Minibinder against 4a-hydroxytetrahydrobiopterin dehydratase from Paracoccus liaowanqingii

Target, 4a-hydroxytetrahydrobiopterin dehydratase (possibly one domain of it): MRGRPAMSTAPAPSAWTRSATGARGAGSATTCWRWPRRCCDGPPREMPMTHPDPAAPDLASRTCTPCAAGTAPHDAATADRMLAGLTGWRMSDDARAITRRLEVKGFAKAVELANLAAWLGNRQGHHPDIAFGWGYCAVTFTTHAAGGLTDNDFICAARLDALLA
Starting minibinder, 71 residues: MEDLLKLLDKYNANYEVHEEPMKKEVRKASDEEIEEFIRKLLKNPKYSLALIFFLQLAMELEEEERRRRRQ

Predicted structure:
Amino acid sequence: MRGRPAMSTAPAPSAWTRSATGARGAGSATTCWRWPRRCCDGPPREMPMTHPDPAAPDLASRTCTPCAAGTAPHDAATADRMLAGLTGWRMSDDARAITRRLEVKGFAKAVELANLAAWLGNRQGHHPDIAFGWGYCAVTFTTHAAGGLTDNDFICAARLDALLA
Amino acid sequence: MEDLLKLLDKYNANYEVHEEPMKKEVRKASDEEIEEFIRKLLKNPKYSLALIFFLQLAMELEEEERRRRRQ
């Protein structure tokens, strides 16, 4: 019996680069800026940011806005409330990121979903980290300029969910 | 975008013959029109390659437009 050696290790990987990120983690959650209205001397009446609590149910209709340097991330309680309006997303242990892992059949669908998430991030000006392989695509949102989660992360998550519905 | 979907169906989702129609539609479509088109393509595996091509083309065109406006 003279078997040939098996020669078959194919190198696998697609070389998808993630959106890389500066991991700047200073780590401390600063509370929200809710209302320095008493100190606000700015012009008031143009389409202001209203708030309060983000009314979670309409996130998918909102558009991400550029995040200024020094923007404070949501604290964990605020992030938890916004996460409750989403399905299938998980918050990281440090409350600085949210991830949805999509389970799919095969690799081709994972590649398709990675391109969808990339397109969405580009359209919103708010880019995810994307990891995928055979049978899965995992999409992670965080706001690097804030060092944590902002409304943009939840808006993009909701928009991705709406595309997949 | 309906014209683009009809063209894909006519040619068995062969996206290569449709690049210029895709560019035209991406440039003039609203966000809602694009999202509805994407949802339709997501539903049927026959469109998988066309969808990937569309998404990459749309990203390239949007980045090109943003660079021009930053001048």

The binding site lay mostly on two helical stretches of the target. One ran from A108 to R123 and offered greasy side chains (V111, L116, W119) among polar and charged ones (E112, N115, N122, R123). The other, R159 to L164, added a positive charge and more greasy surface, with A165 in a loop just beyond. The binder met this site with its third and fourth helices. From helix 3, I34 and I38 lay against target W119, R39 against L163 and L42 against L116, while D31 and E35 formed salt bridges with R123 and R159. From helix 4, L51, I52, L55 and M59 supplied most of the nonpolar contact, S48 and Q56 hydrogen-bonded to E112 and N115, and E62 paired with R123. Structures and effects alike were worked out by computation, from how favorable each modelled interface looked; nothing was measured in an experiment.

Step 1 made one mutation, S48→T, at the start of helix 4. It was predicted to be very helpful, and T48 was carried forward in the new parent. S48 had hydrogen-bonded to target E112; T48 instead rested against A108 and E112. The binder's placement shifted, and R66 lost its hydrogen bond to the backbone of N122. Threonine's extra methyl group probably suited this spot by adding nonpolar contact.

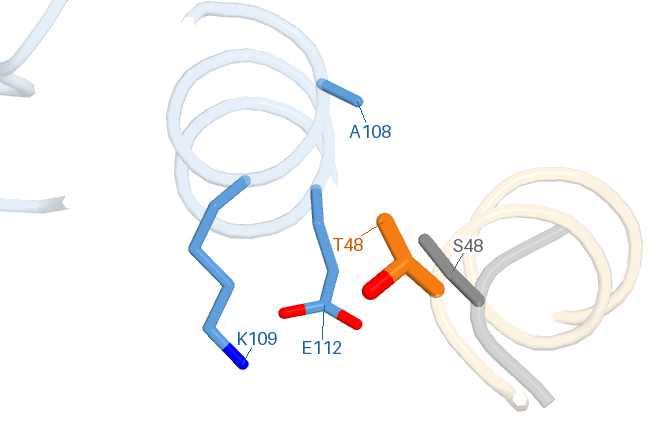
S48→T, with the old side chain in gray, the new one in orange and target residues A108, K109 and E112 in blue. Here and below, any dashes link polar atoms that lie close in one sampled model; the text goes by what most predictions agree on, which may be fewer bonds.

Step 2 combined I34→M, I52→H and E62→L. The set was computed to be highly unfavorable, and the parent stayed as it was. In the parent, I34 sat against target W119, I52 against V111 and E112, and E62 was only just within reach of N122 and R123. With all three changed, the model no longer placed the binder reliably. Putting a polar histidine where isoleucine had met V111 may have contributed, but the three effects cannot be separated.

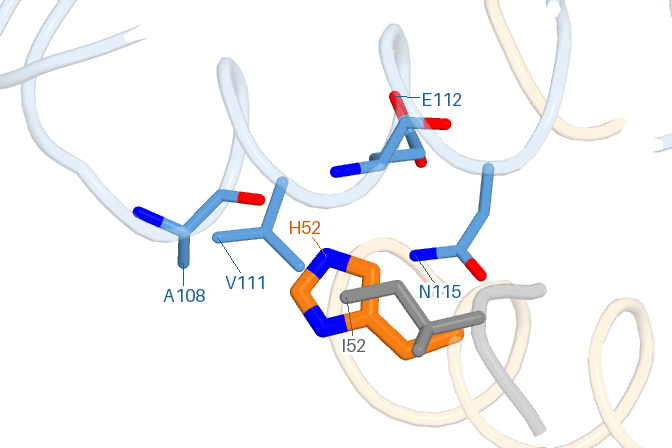
I52→H, laid onto the earlier design's pose, with target residues A108, V111, E112 and N115.

Step 3 brought in L42→I, L51→I and L55→V, all swaps of one aliphatic side chain for another. Together they were predicted to destabilize the complex strongly, so the parent was kept. L42 had touched E112 and L116, and its backbone had hydrogen-bonded to K109; I42 lost that bond and the E112 contact but reached L163. I51 kept E112 and added L116, whereas the smaller V55 kept N115 and W119 but lost L116. The changed shapes probably fitted less well, though the contacts gained and lost do not fully account for so large a drop.

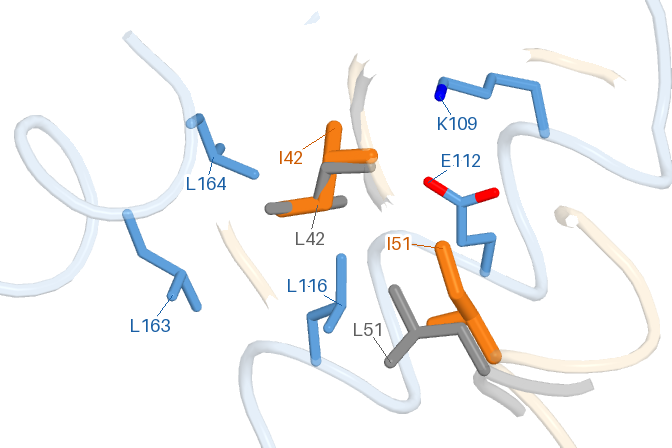
L42→I and L51→I, with the old binder laid onto the new pose and target residues K109, E112, L116, L163 and L164.

Step 4 joined I34→L and R39→L on helix 3 with Y47→F in the loop before helix 4. This combination was predicted to be very harmful and was not kept. The parent's I34 lay against W119, its R39 against L163, and its Y47 only grazed E112. The modelled complex lost its dependable arrangement. More nonpolar surface alone evidently did not secure the pose, and the contacts do not show which mutation mattered.

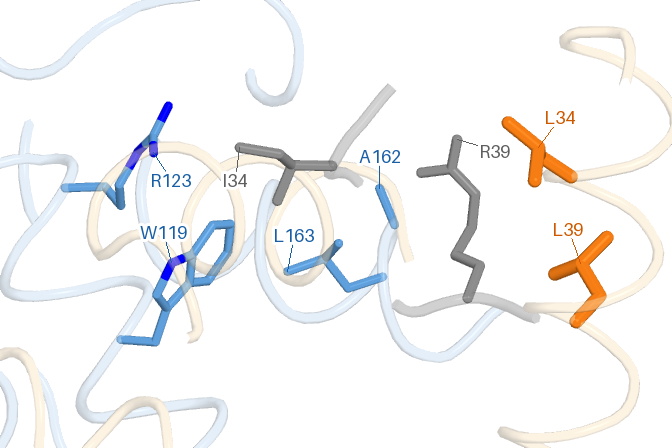
R39→L and I34→L, laid onto the earlier design's pose, with target residues W119, R123, A162 and L163.

Step 5 introduced A29→M, R39→K and E62→I. The trio was computed to be unfavorable, and the parent remained in place. Residue 29 touched nothing on the target before or after, and K39 kept the contact with L163. I62 pressed against N122 and R123 more fully than E62 had, and R66 regained its hydrogen bond to the backbone of N122, but L42 lost its contact with E112. A plausible cost was the loss of a negative charge near R123, which isoleucine cannot replace.

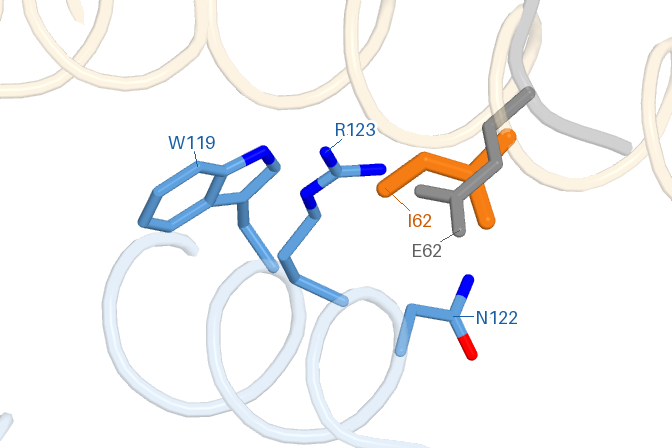
E62→I, with target residues W119, N122 and R123.

Step 6 placed D3→K, H18→D and E62→D in the parent. As a set they were predicted to stabilize the complex, and all three were carried forward. Neither residue 3 nor residue 18 had steady contact with the target, before or after. At position 62, the glutamate that had only brushed N122 and R123 gave way to an aspartate in a salt bridge with R123, as the placement shifted. That pairing of opposite charges is a likely contributor, although no variant tested it apart from the other two.

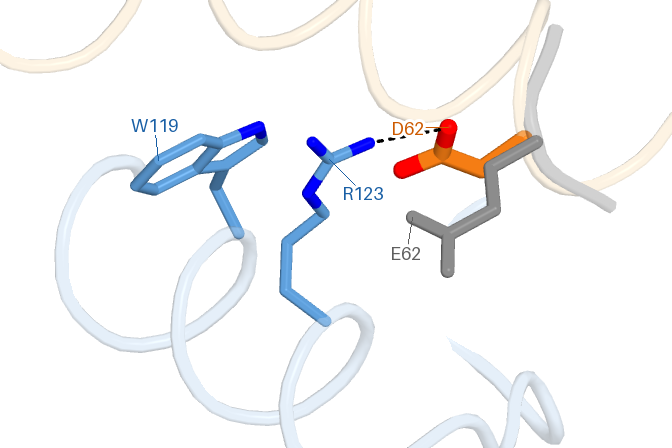
E62→D, with the old binder laid onto the new pose and target residues W119 and R123.

Step 7 altered the charges on helix 3 with E32→Q, E35→R and R39→E. The result was predicted to be very harmful, leaving the parent unchanged. E32 had no steady contact, but E35 had formed a salt bridge with target R159 while also lying against L163, and R39 had covered L163 as well. No trustworthy placement survived. R35 would set a positive charge against the positive R159, a likely source of repulsion, though the other two mutations may have added to the damage.

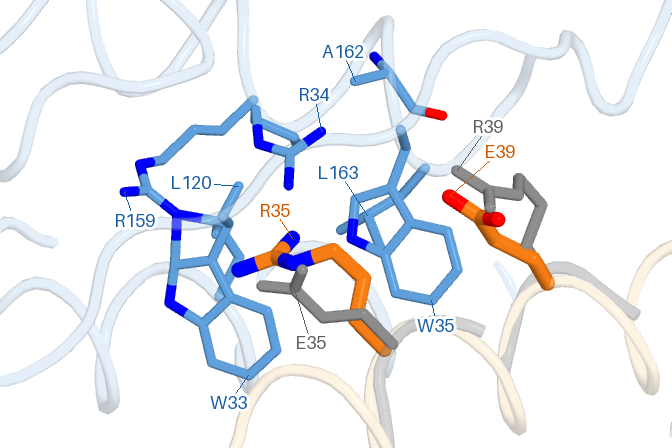
E35→R and R39→E, laid onto the earlier design's pose, with target residues W33, R34, W35, L120, R159, A162 and L163.

Step 8 tested L5→Y alone, on helix 1. It was predicted to be harmless, with about the same result as the parent, which was retained. Neither L5 nor Y5 had steady contact with the target, and although the placement shifted, no interface contact was clearly gained or lost. Lying away from the target probably gave this position its freedom.

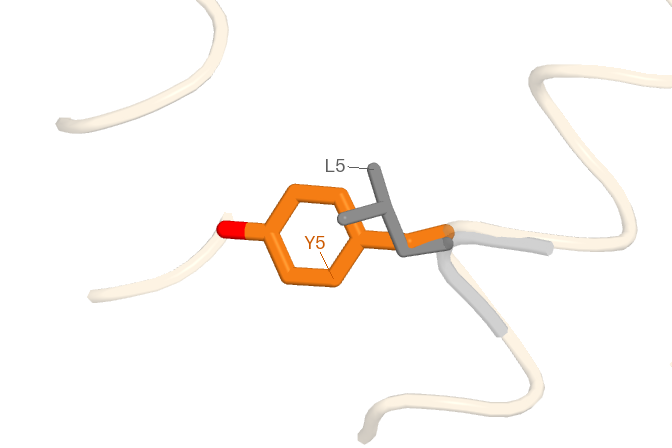
L5→Y, where no target residue is close enough to be drawn.

Step 9 was another single mutation, E35→D. The shorter acid was computed to be neither favorable nor unfavorable, and the parent carried on with E35. E35 had bridged to R159; D35 bridged to R123 instead and still touched L163. As the placement shifted, D31 and D62 both lost their own salt bridges with R123. Keeping a negative charge beside these arginines may explain why the change was tolerated.

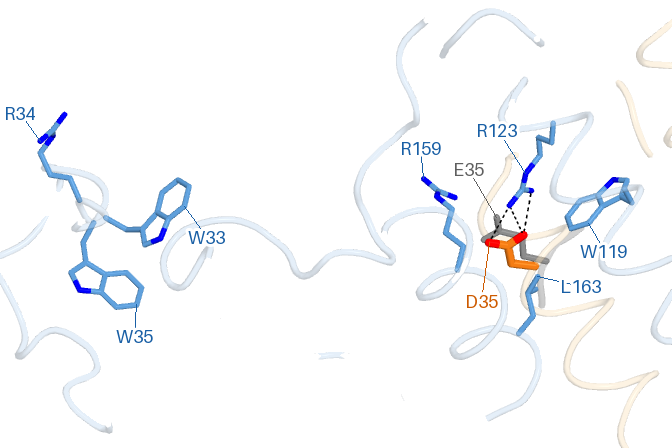
E35→D, with target residues W33, R34, W35, W119, R123, R159 and L163.

Step 10 put together K10→E, Y15→G and L49→Y. They were predicted to be helpful as a group, and all three entered the new parent. Residues 10 and 15 lacked steady target contact in both versions. On helix 4, L49 had only skimmed A108, while Y49 lay firmly against it after a shift in placement. The larger aromatic side chain may have helped by covering more of the alanine, but this step alone could not show that.

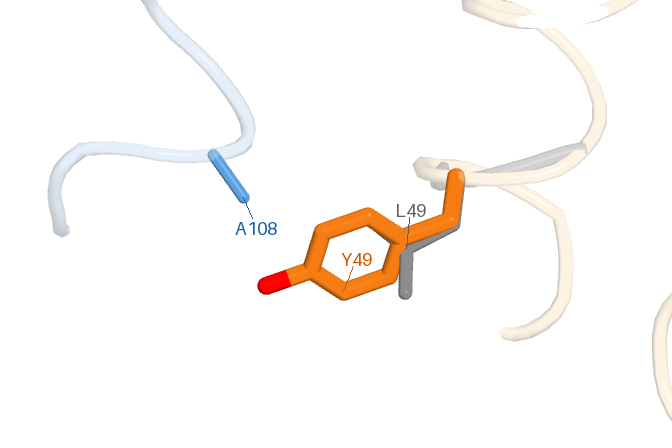
L49→Y, with the old binder laid onto the new pose and target residue A108.

Step 11 carried R39→V on helix 3 and L51→R and I52→R on helix 4. This set was predicted to destabilize the complex severely, and none of it was kept. L51 had lain against E112, I52 against V111 and E112, and R39 against L163. Afterwards the model found no placement it could support. Two charged side chains in place of greasy ones near V111 probably cost nonpolar packing, even with the acidic E112 nearby.

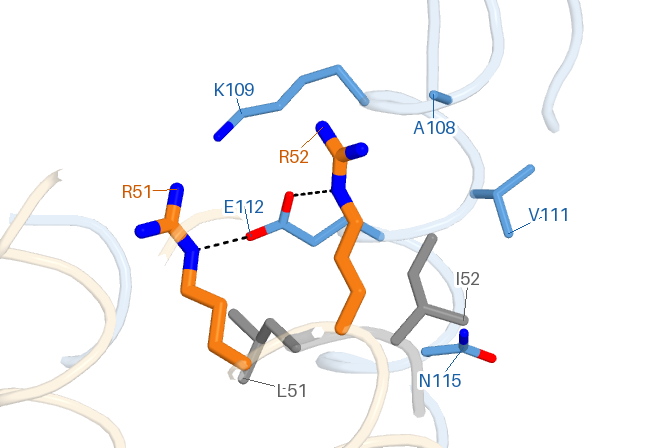
I52→R and L51→R, with target residues A108, K109, V111, E112 and N115.

Step 12 consisted of I38→Y, Y47→E and D62→E. The combination was computed to be highly unfavorable, and the parent was left alone. Y38 still met W119, E47 still only grazed E112, and E62 still formed a salt bridge with R123. The placement shifted, but these contacts do not explain the size of the loss. One possibility is repulsion between E47 and the equally negative E112.

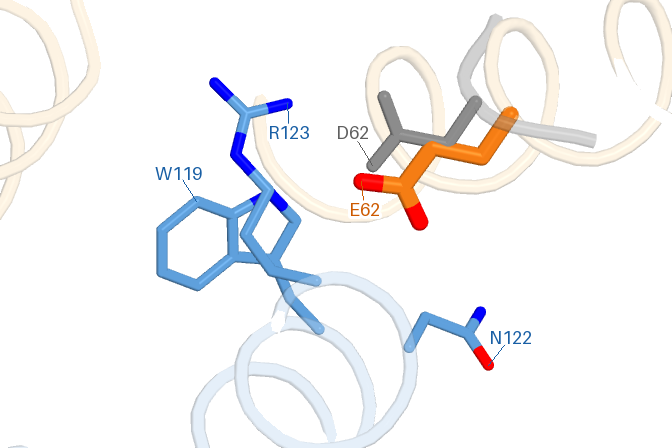
D62→E, with target residues W119, N122 and R123.

Step 13 paired I38→V with two changes near the end of helix 4, R66→I and R67→I. Together they were predicted to be harmful, so the parent stood. V38 kept its place against W119, I66 lost the faint touch that R66 had made with N122, and residue 67 had no steady contact in either form. Valine is smaller than isoleucine and may have filled the space beside W119 less well, but the arginine changes could equally be involved.

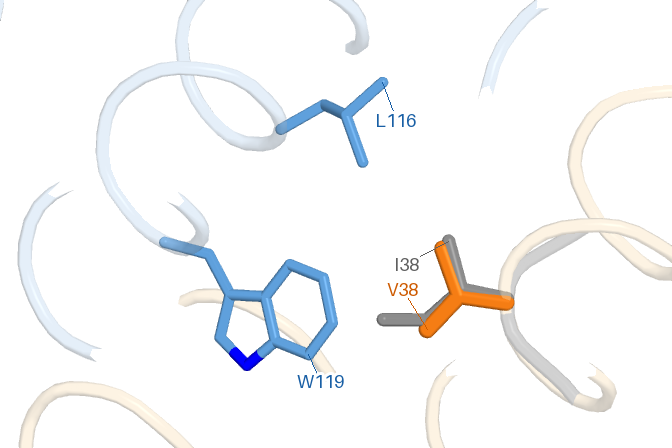
I38→V, with the old binder laid onto the new pose and target residues L116 and W119.

Step 14 isolated position 49 with Y49→I. It was predicted to be harmless, and the parent kept its tyrosine. Y49 had lain against A108, whereas I49 had no steady target contact after the placement shifted. The contact with A108 therefore seemed dispensable, which leaves the source of the gain in step 10 open.

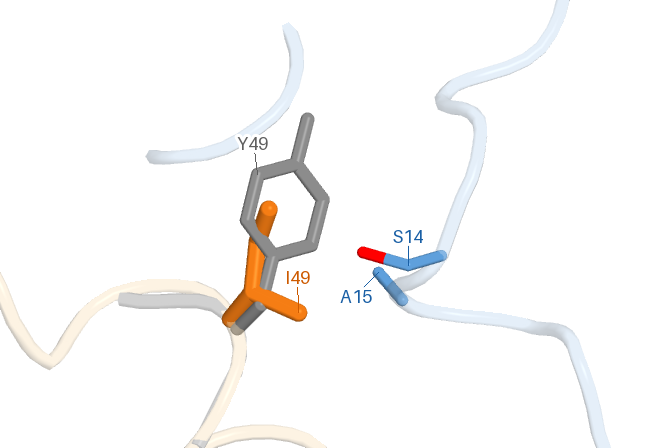
Y49→I, with the old binder laid onto the new pose and target residues S14 and A15.

Step 15 changed three residues toward the end of helix 4: E63→Y, R67→L and R70→M. The outcome was computed to be about as favorable as the parent, which was not replaced. None of the three positions had steady contact with the target before or after, though the placement shifted. Their distance from the main contacts probably let them change character without much effect.

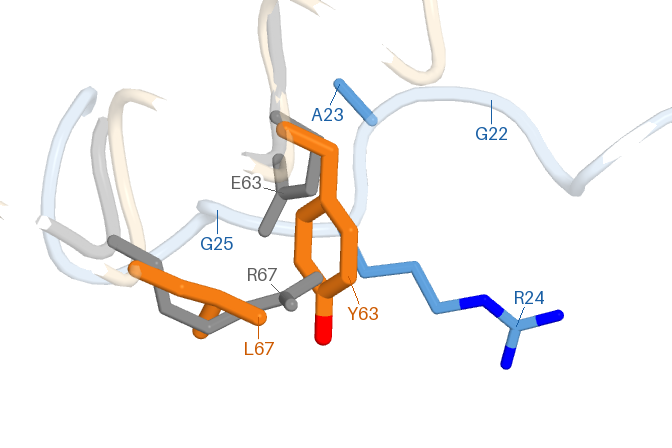
E63→Y and R67→L, with the old binder laid onto the new pose and target residues G22, A23, R24 and G25.

Step 16 comprised L4→I, I52→V and E60→Y. These mutations were predicted to be harmless together, and the parent was unchanged. Only residue 52 met the target steadily, and V52 rested against V111 and E112 just as I52 had. Valine is also aliphatic, which probably preserved the nonpolar contact despite its smaller size.

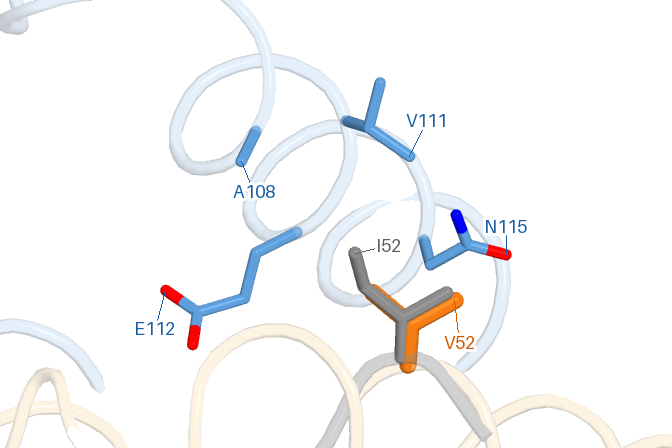
I52→V, with target residues A108, V111, E112 and N115.

Step 17 assembled Y47→F, L55→Y and R70→V. The group was predicted to destabilize the complex, and the parent was retained. Y55 still covered N115, L116 and W119, while F47 lost the light touch with E112. I38 gained contacts with L116 and L163, and T48 gained a hydrogen bond to E112, but L42 lost its contact with that residue. The bulkier, more polar tyrosine may have fitted less comfortably than leucine, though the contacts give no clear verdict.

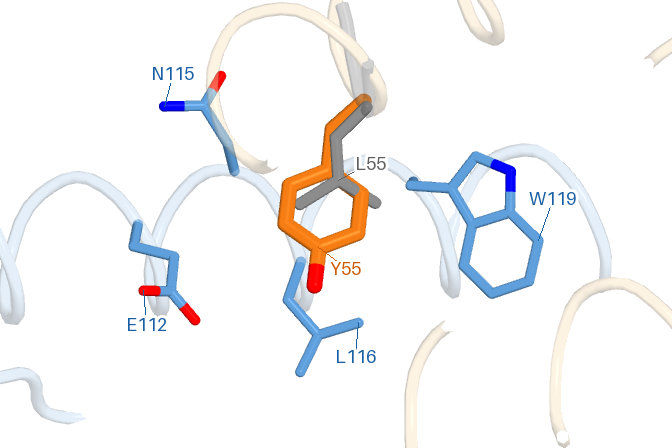
L55→Y, with target residues E112, N115, L116 and W119.

Step 18 mixed R39→D, L51→W and R70→Q. It was computed to be highly unfavorable, and the parent was not altered. R39 had lain against L163 and L51 against E112, while R70 had no steady contact. The changed binder had no convincing placement on the target. Tryptophan is much larger than leucine and may not have fitted at position 51, but D39 could also have contributed.

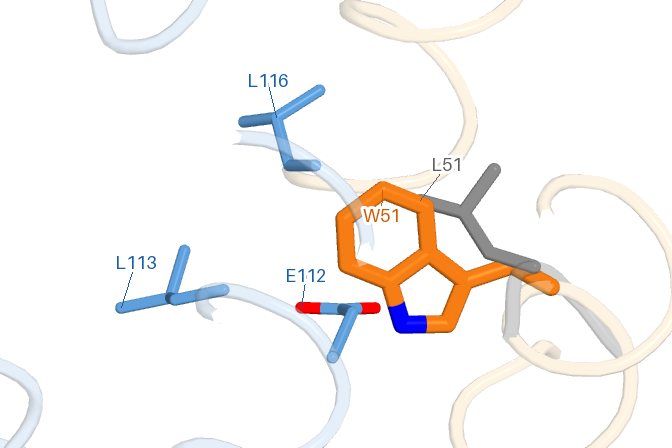
L51→W, laid onto the earlier design's pose, with target residues E112, L113 and L116.

The best design overall was the parent formed in step 10, which was predicted to be far better than the starting binder. It carried D3→K, K10→E, Y15→G, H18→D, S48→T, L49→Y and E62→D.

Best design: MEKLLKLLDEYNANGEVDEEPMKKEVRKASDEEIEEFIRKLLKNPKYTYALIFFLQLAMELDEEERRRRRQ

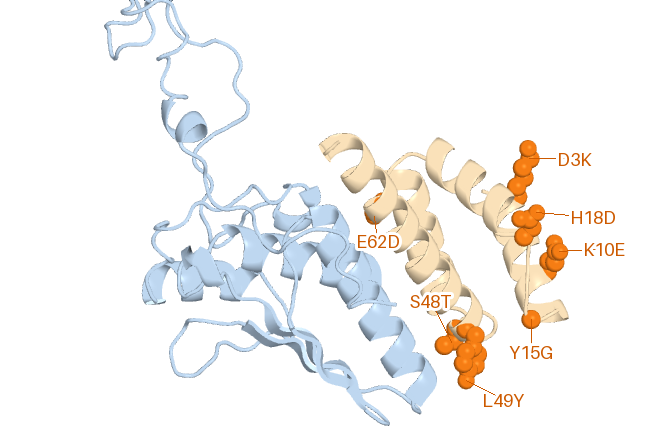
The whole final complex, with the target in pale blue, the binder in pale orange and the side chains that differ from the start as orange spheres.

For this target, the predictions favor a binder whose third and fourth helices combine well-fitted aliphatic side chains with a few acids. I34 and I38 faced W119, and L42, L51 and L55 covered E112, N115, L116 and W119; every step that changed any of these five scored worse, even when the new residue was also nonpolar. Those changes always came in company, so the case for keeping them is strong but not proven residue by residue. Position 52, against V111 and E112, accepted isoleucine or valine, while histidine and arginine appeared only in steps that failed badly.

Acids belonged opposite the target's arginines. At position 35, glutamate and aspartate did equally well, and arginine occurred in a poor combination. At position 62, aspartate arrived with a predicted gain, while leucine and isoleucine came with losses; glutamate could also pair with R123, so its ranking below aspartate is unsettled. R39, against L163, is best left alone, since all five replacements fell in unfavorable steps, though never by themselves.

Threonine at position 48, near A108 and E112, is the clearest single lesson, because it was tested alone and gave a large predicted gain. Position 49 tolerated tyrosine or isoleucine. Positions without steady target contact, such as 5, 63 and 70, offered more freedom, but that should not be stretched to R66 and R67, whose joint change to isoleucine was part of a harmful step. What to avoid, above all, is placing charge or poorly fitting bulk in the greasy center, or a positive charge opposite R159.